Side-chain replacements in a minibinder against a DUF982 protein

The target was a DUF982 domain-containing protein from the Rhizobium/Agrobacterium group.

Target sequence: MREITGGQHWKYPVTIRIGYGLPEAIRGPIEAIECLEQRWPRNAGLYFELALRRCDTAARRASSIEEAREMFMSAAIEAYVLV

Starting binder sequence: SAIDAEIAKIRRMTEGVIADKKIDNEQKLEAFQELEVLAIELLEKAKLTPSQRTELLSVKKFVRNNIEKTEEYIATGTGMTPADEAEKAAAAQQ

The two are predicted to dock like this:
Amino acid sequence: MREITGGQHWKYPVTIRIGYGLPEAIRGPIEAIECLEQRWPRNAGLYFELALRRCDTAARRASSIEEAREMFMSAAIEAYVLV
Amino acid sequence: SAIDAEIAKIRRMTEGVIADKKIDNEQKLEAFQELEVLAIELLEKAKLTPSQRTELLSVKKFVRNNIEKTEEYIATGTGMTPADEAEKAAAAQQ
Repeated sequence: MREITGGQHWKYPVTIRIGYGLPEAIRGPIEAIECLEQRWPRNAGLYFELALRRCDTAARRASSIEEAREMFMSAAIEAYVLV
Repeated sequence: SAIDAEIAKIRRMTEGVIADKKIDNEQKLEAFQELEVLAIELLEKAKLTPSQRTELLSVKKFVRNNIEKTEEYIATGTGMTPADEAEKAAAAQQ
């Protein structure tokens, strides 16, 4: 199995559901940035800010992506979107 | 100032992670580590007065202490956070 970006996909995706939308499997920092920036619930909090920052760093450096996953999980729990 | 506000924000966010009961210690560790990165970046990139530098170093130490505590909880499997320990200690002082 070969990934185009190598280190850009998490070992395990994070499944979220925003509002009444369908569950989405978020597979790495780039996808996480998109949903954090475009679709995240309006009441952004502490972990939302940290997750955006961490995912951006991981995407730009192509490194430490599993740490970005943990931050994204915390943001998802904070926003009540984790499935 | 904008720098003072950023230093205070790092402290408040650290306190928020400590008090959070919804996330586990591995998630807390990643949050504290990112807060330390923020503090380090501010130390390296901002034009700090000596007073601001002293305060920011104090905040960084506060964050570092919480990283070390959280690593200890993970390693020992206790599951207690610094906030839980403070609550337990306060109750025990009756």

All structures and outcomes here came from computed predictions, not from measurements of binding.

The first round made the replacement K9L in the binder's first helix, where the lysine formed a salt bridge with target E49. Predicted binding was far weaker, and the starting design remained the incumbent, the best so far. The variant could not be placed reliably on the target. Leucine has no charge to pair with a glutamate, so the bridge was probably an important anchor.

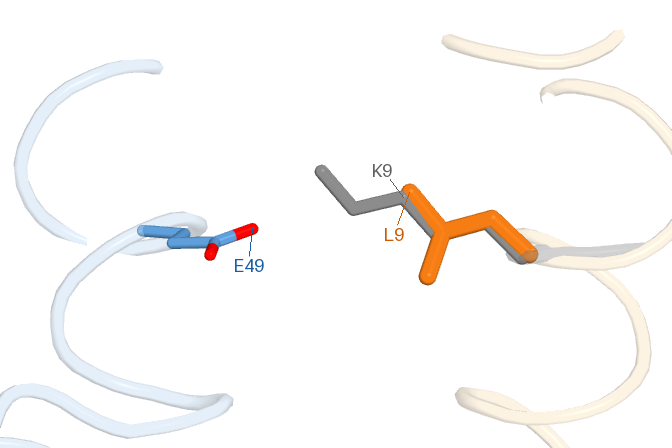
K9L overlaid on the earlier pose near target E49, with the old side chain gray, the new one orange and the target residue blue. Each close-up shows one of several predicted models, with close polar atoms joined by dashes; the text follows the consensus of the predictions, so the two can differ.

Round two tried E30V in the second helix, where the glutamate lay against target M71 and the like-charged E67. The modelled interface improved, and the variant became the incumbent. Valine kept both contacts and added target E70, probably relieving repulsion while offering a compact nonpolar surface.

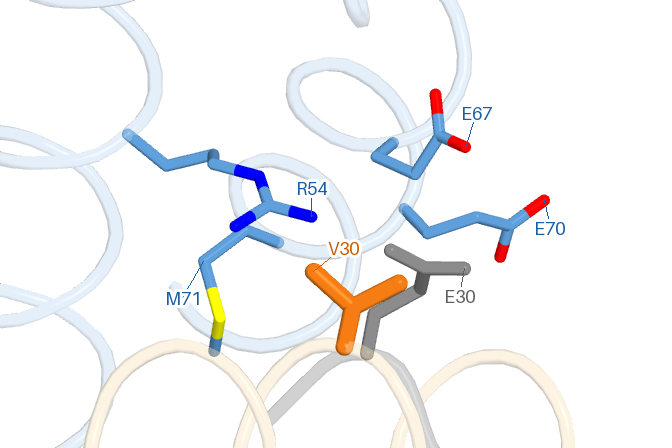
E30V with target R54, E67, E70 and M71.

Round three combined Q27A, V30S and L38A. Q27 had touched target E70, V30 target E67, E70 and M71, and L38 target R53. The result was a large predicted loss. A27 made a backbone hydrogen bond to target E70, but S30 and A38 only grazed their partners. Binder E34 gained contact with target R54, while binder K22 and I23 lost target I77, and I23 also lost target S74. Shortening three side chains probably removed too much packing, though the blame could not be divided.

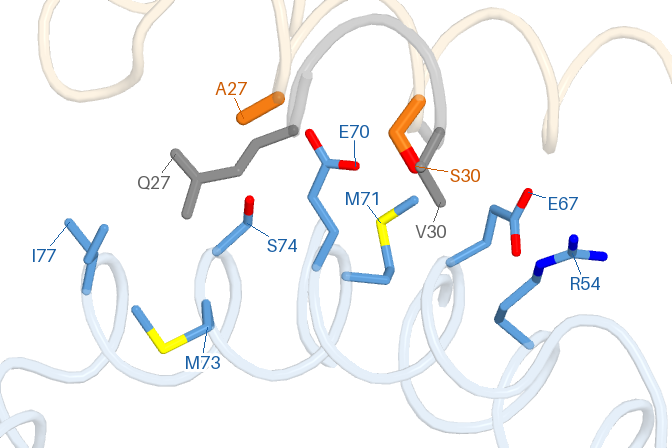
V30S and Q27A with target residues including E67, E70 and M71.

Round four introduced D20H, E34N and L38M. D20 had rested on target Y47 and hydrogen-bonded to it, E34 had touched target L50 and formed salt bridges with target R53 and R54, and L38 had leaned on that same R53. This was a much poorer predicted binder, with no dependable bound arrangement. Removing two acidic side chains with polar partners was a plausible cause, but no replacement was isolated.

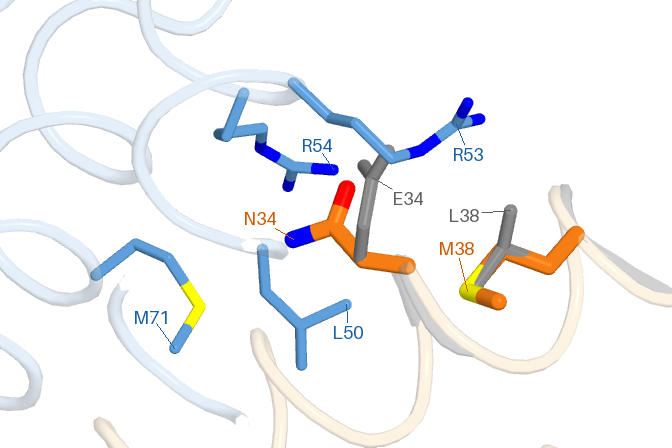
E34N and L38M overlaid on the earlier pose, with target L50, R53, R54 and M71.

In round five, E26K reversed the charge of a second-helix residue that only brushed target E70. Predicted binding was stronger, and K26 joined V30 in the incumbent. The lysine lay against E70 and formed a salt bridge, which apparently outweighed a lost contact between binder V17 and target L46.

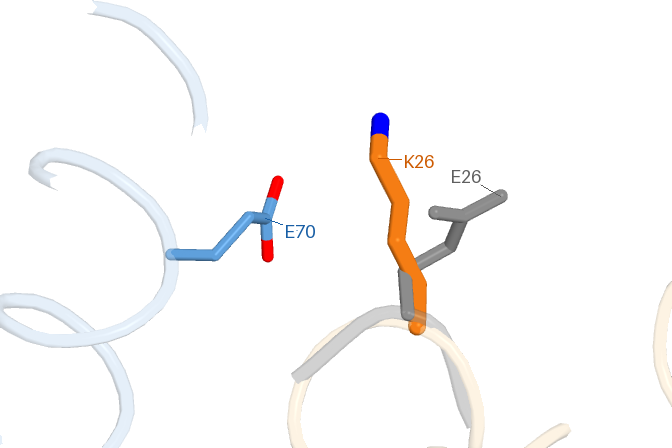
E26K with target E70.

Round six tested L35M, at a second-helix leucine resting on target L50. The replacement was expected to hurt. Methionine found no lasting contact, and binder A31 lost target Y47, although binder V17 regained target L46. Branched leucine may have held this hydrophobic patch better than the more flexible methionine.

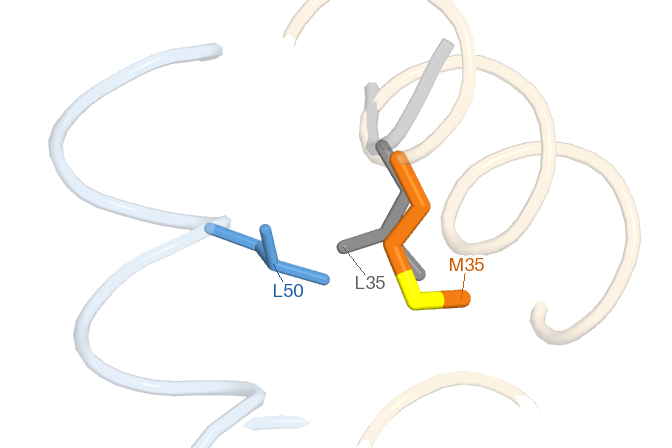
L35M with target L50.

Round seven brought together I23T, L35E and A90Q. I23, in a binder loop, had touched target Y47, S74 and I77, and L35 target L50, while A90 in the fourth helix had no regular partner. The modelled interface deteriorated sharply, leaving the binder's placement uncertain. Making two hydrophobic contact residues polar or charged was the likeliest explanation, though their separate effects were unknown.

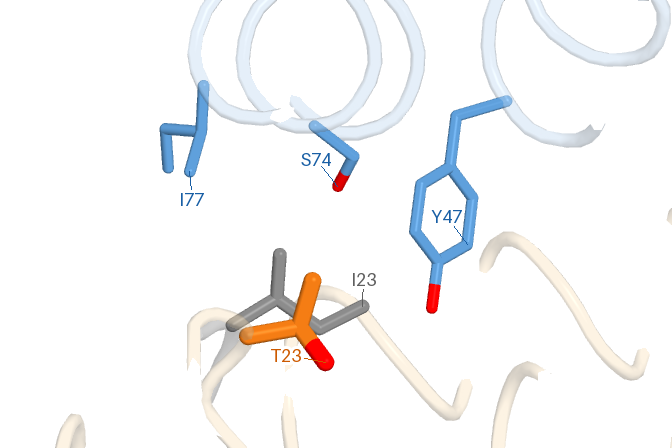
I23T overlaid on the earlier pose, with target Y47, S74 and I77.

Round eight made A31V, enlarging a second-helix alanine that sat against target Y47 and M71. A predicted loss followed. Valine kept both partners, but binder M13 lost target L50, suggesting that the extra bulk nudged the surfaces apart.

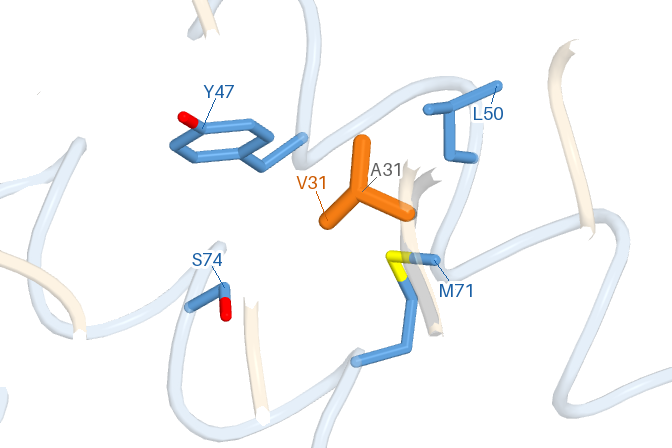
A31V with target Y47, L50, M71 and S74.

In round nine, V30H replaced the valine lying on target E67, E70 and M71. Predicted binding was much weaker. Histidine touched the same residues, so the contacts did not explain the result. Its larger, more polar ring may have fitted less well.

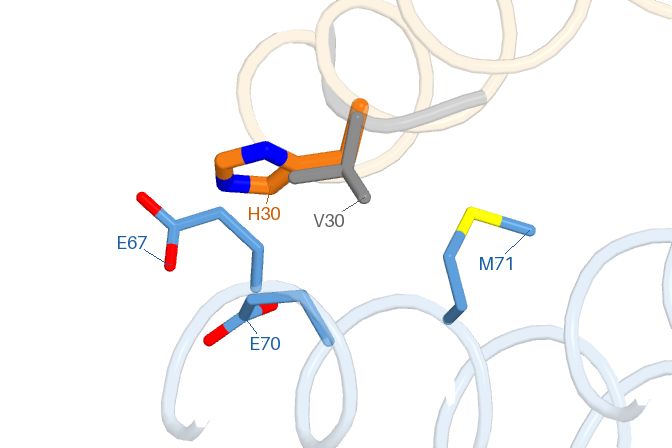
V30H with target E67, E70 and M71.

Round ten tried I23L, at the loop residue touching target Y47, S74 and I77. The variant was a poorer predicted binder. Its partners were unchanged and offered no explanation, though isoleucine's branching near the backbone may have suited the loop better.

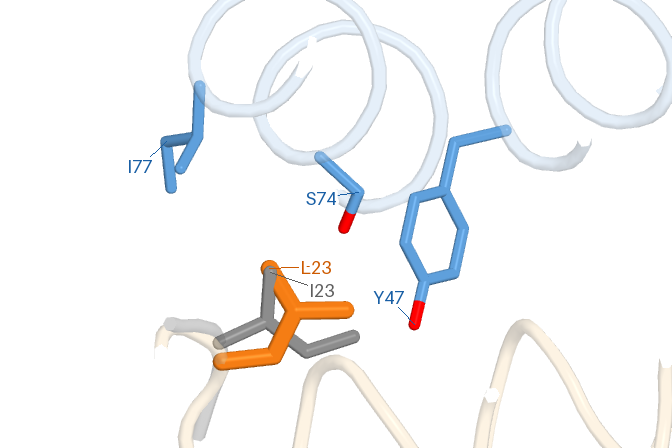
I23L with target Y47, S74 and I77.

Round eleven placed Q94I at the binder's C-terminus, where glutamine had no persistent target contact. Predicted binding was essentially unchanged, and the incumbent stayed. Isoleucine found no partner either, as expected away from the interface.

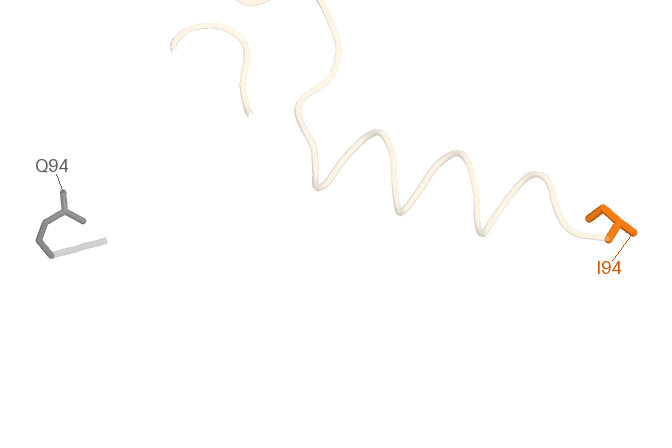
Q94I with the old binder overlaid on the new pose and no target residue near enough to draw.

In round twelve, E34D shortened the side chain that lay on target L50 and R53 and paired with the charges of target R53 and R54. The predicted loss was large. Aspartate kept L50 and the bridge to R54, and both it and binder V30 now rested on R54, but its hold on R53 was gone. Glutamate's extra methylene was probably needed to reach both arginines.

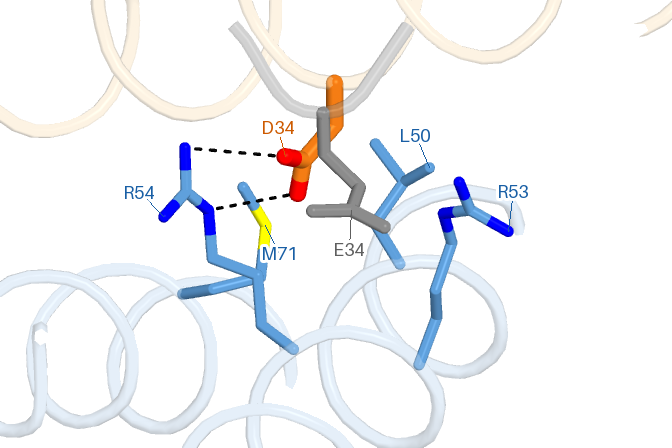
E34D with target L50, R53, R54 and M71.

Round thirteen combined K26F, Q27V and A31F. K26 and Q27 had touched target E70, the lysine with a salt bridge, and A31 had met target Y47 and M71. The modelled interface deteriorated greatly. F26 had no stable partner, V27 merely skimmed target E70 and S74, and F31 spread onto target L50 and S74 as well. Binder V17, K22 and I23 lost target Y47, I77 and S74, respectively. The missing bridge and crowding at position 31 could both have contributed.

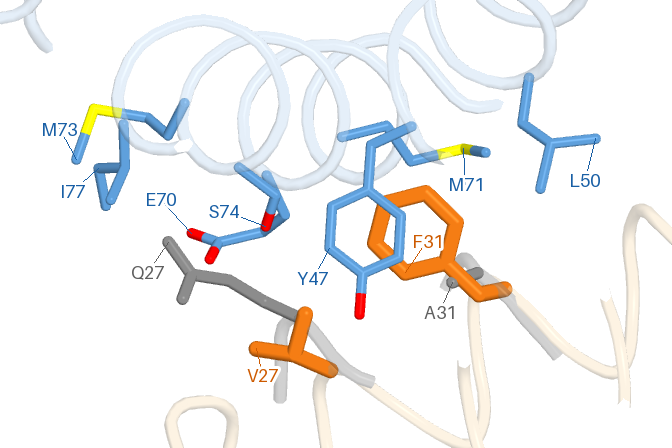
A31F and Q27V with target residues including Y47, L50, E70, M71 and S74.

Round fourteen made L38V, E41L and Q93E. L38 had leaned on target R53 and E41 had formed a salt bridge with it, while Q93 in the binder's tail had no lasting contact. Predicted binding was far weaker. V38 still touched R53, but L41 scarcely did, E93 remained unengaged, and binder E34 lost its bridge to target R54. Poorer charge pairing with the arginines was a likely cause, although the replacements were not tested separately.

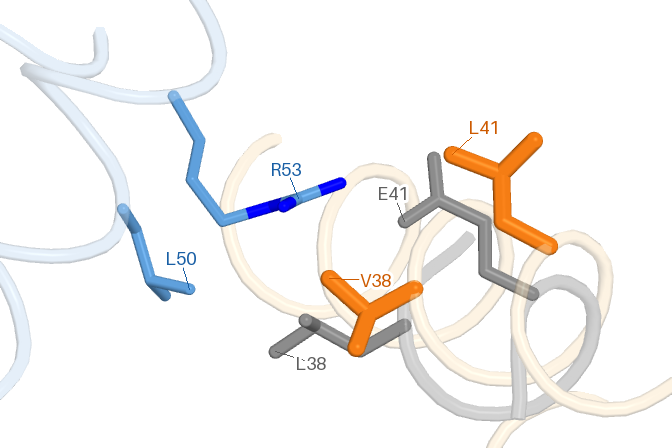
L38V and E41L with target L50 and R53.

Round fifteen introduced Q27R, L38M and Q93K. Q27 had touched target E70, L38 target R53, and Q93 nothing consistently. The combination gave a predicted gain and became the incumbent. R27 formed a salt bridge with E70 and reached target M73, M38 stayed on R53, and K93 found no partner, while binder K22 lost target I77. The new bridge was a plausible reason, but credit belonged to the set.

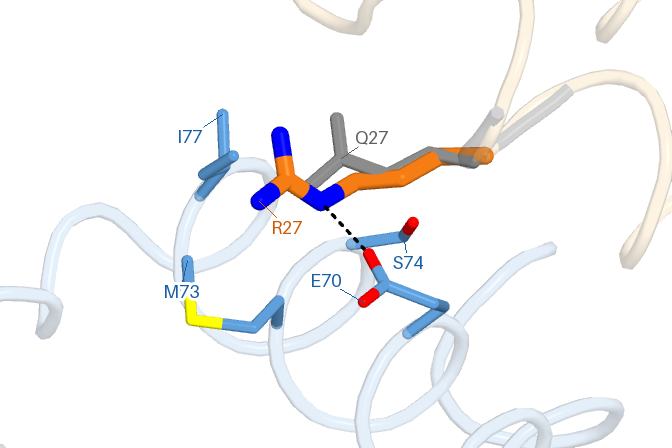
Q27R with target E70, M73, S74 and I77.

Round sixteen tested A31L, at the alanine beside target Y47 and M71. This was a far poorer predicted binder, and no reliable complex emerged. Together with the valine and phenylalanine variants, it suggested that the site had room for little more than a methyl group.

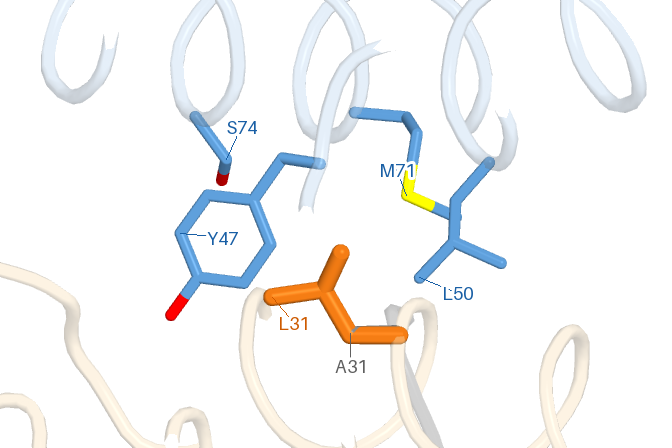
A31L with target Y47, L50, M71 and S74.

The best design overall was the incumbent from round fifteen, carrying E26K, Q27R, E30V, L38M and Q93K. It was a far better predicted binder than the start, and its interface was modelled with confidence.

Final binder sequence: SAIDAEIAKIRRMTEGVIADKKIDNKRKLVAFQELEVMAIELLEKAKLTPSQRTELLSVKKFVRNNIEKTEEYIATGTGMTPADEAEKAAAAKQ

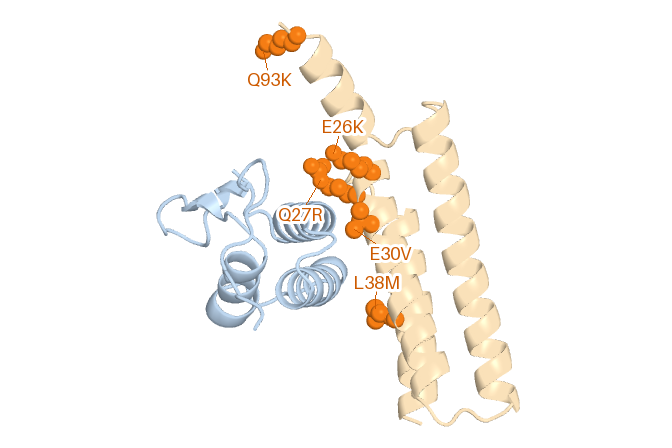
The final complex, with the target pale blue, the binder pale orange and side chains that differ from the start as orange spheres.

Against this target, the predictions favored complementary charges around a closely fitted hydrophobic patch. Positive side chains suited binder position 9, facing target E49, and positions 26 and 27, facing target E70. Glutamates suited position 34, reaching target R53 and R54, and position 41, beside R53, although positions 27 and 41 were changed only in combinations. For packing, the models favored isoleucine at 23 against target Y47, S74 and I77, valine at 30 against target E67 and M71, alanine at 31 against target Y47 and M71, and leucine at 35 against target L50. Leucine or methionine at 38 covered target R53, while binder M13, V17 and D20 completed the surface around target L46, Y47 and L50.

The predictions argued against an acidic or bulky polar residue at binder position 30, enlarging alanine 31, shortening glutamate 34 or giving up the salt bridges. Even conservative replacements at 23 and 35 were expected to hurt, so side-chain shape appeared to matter along with hydrophobicity.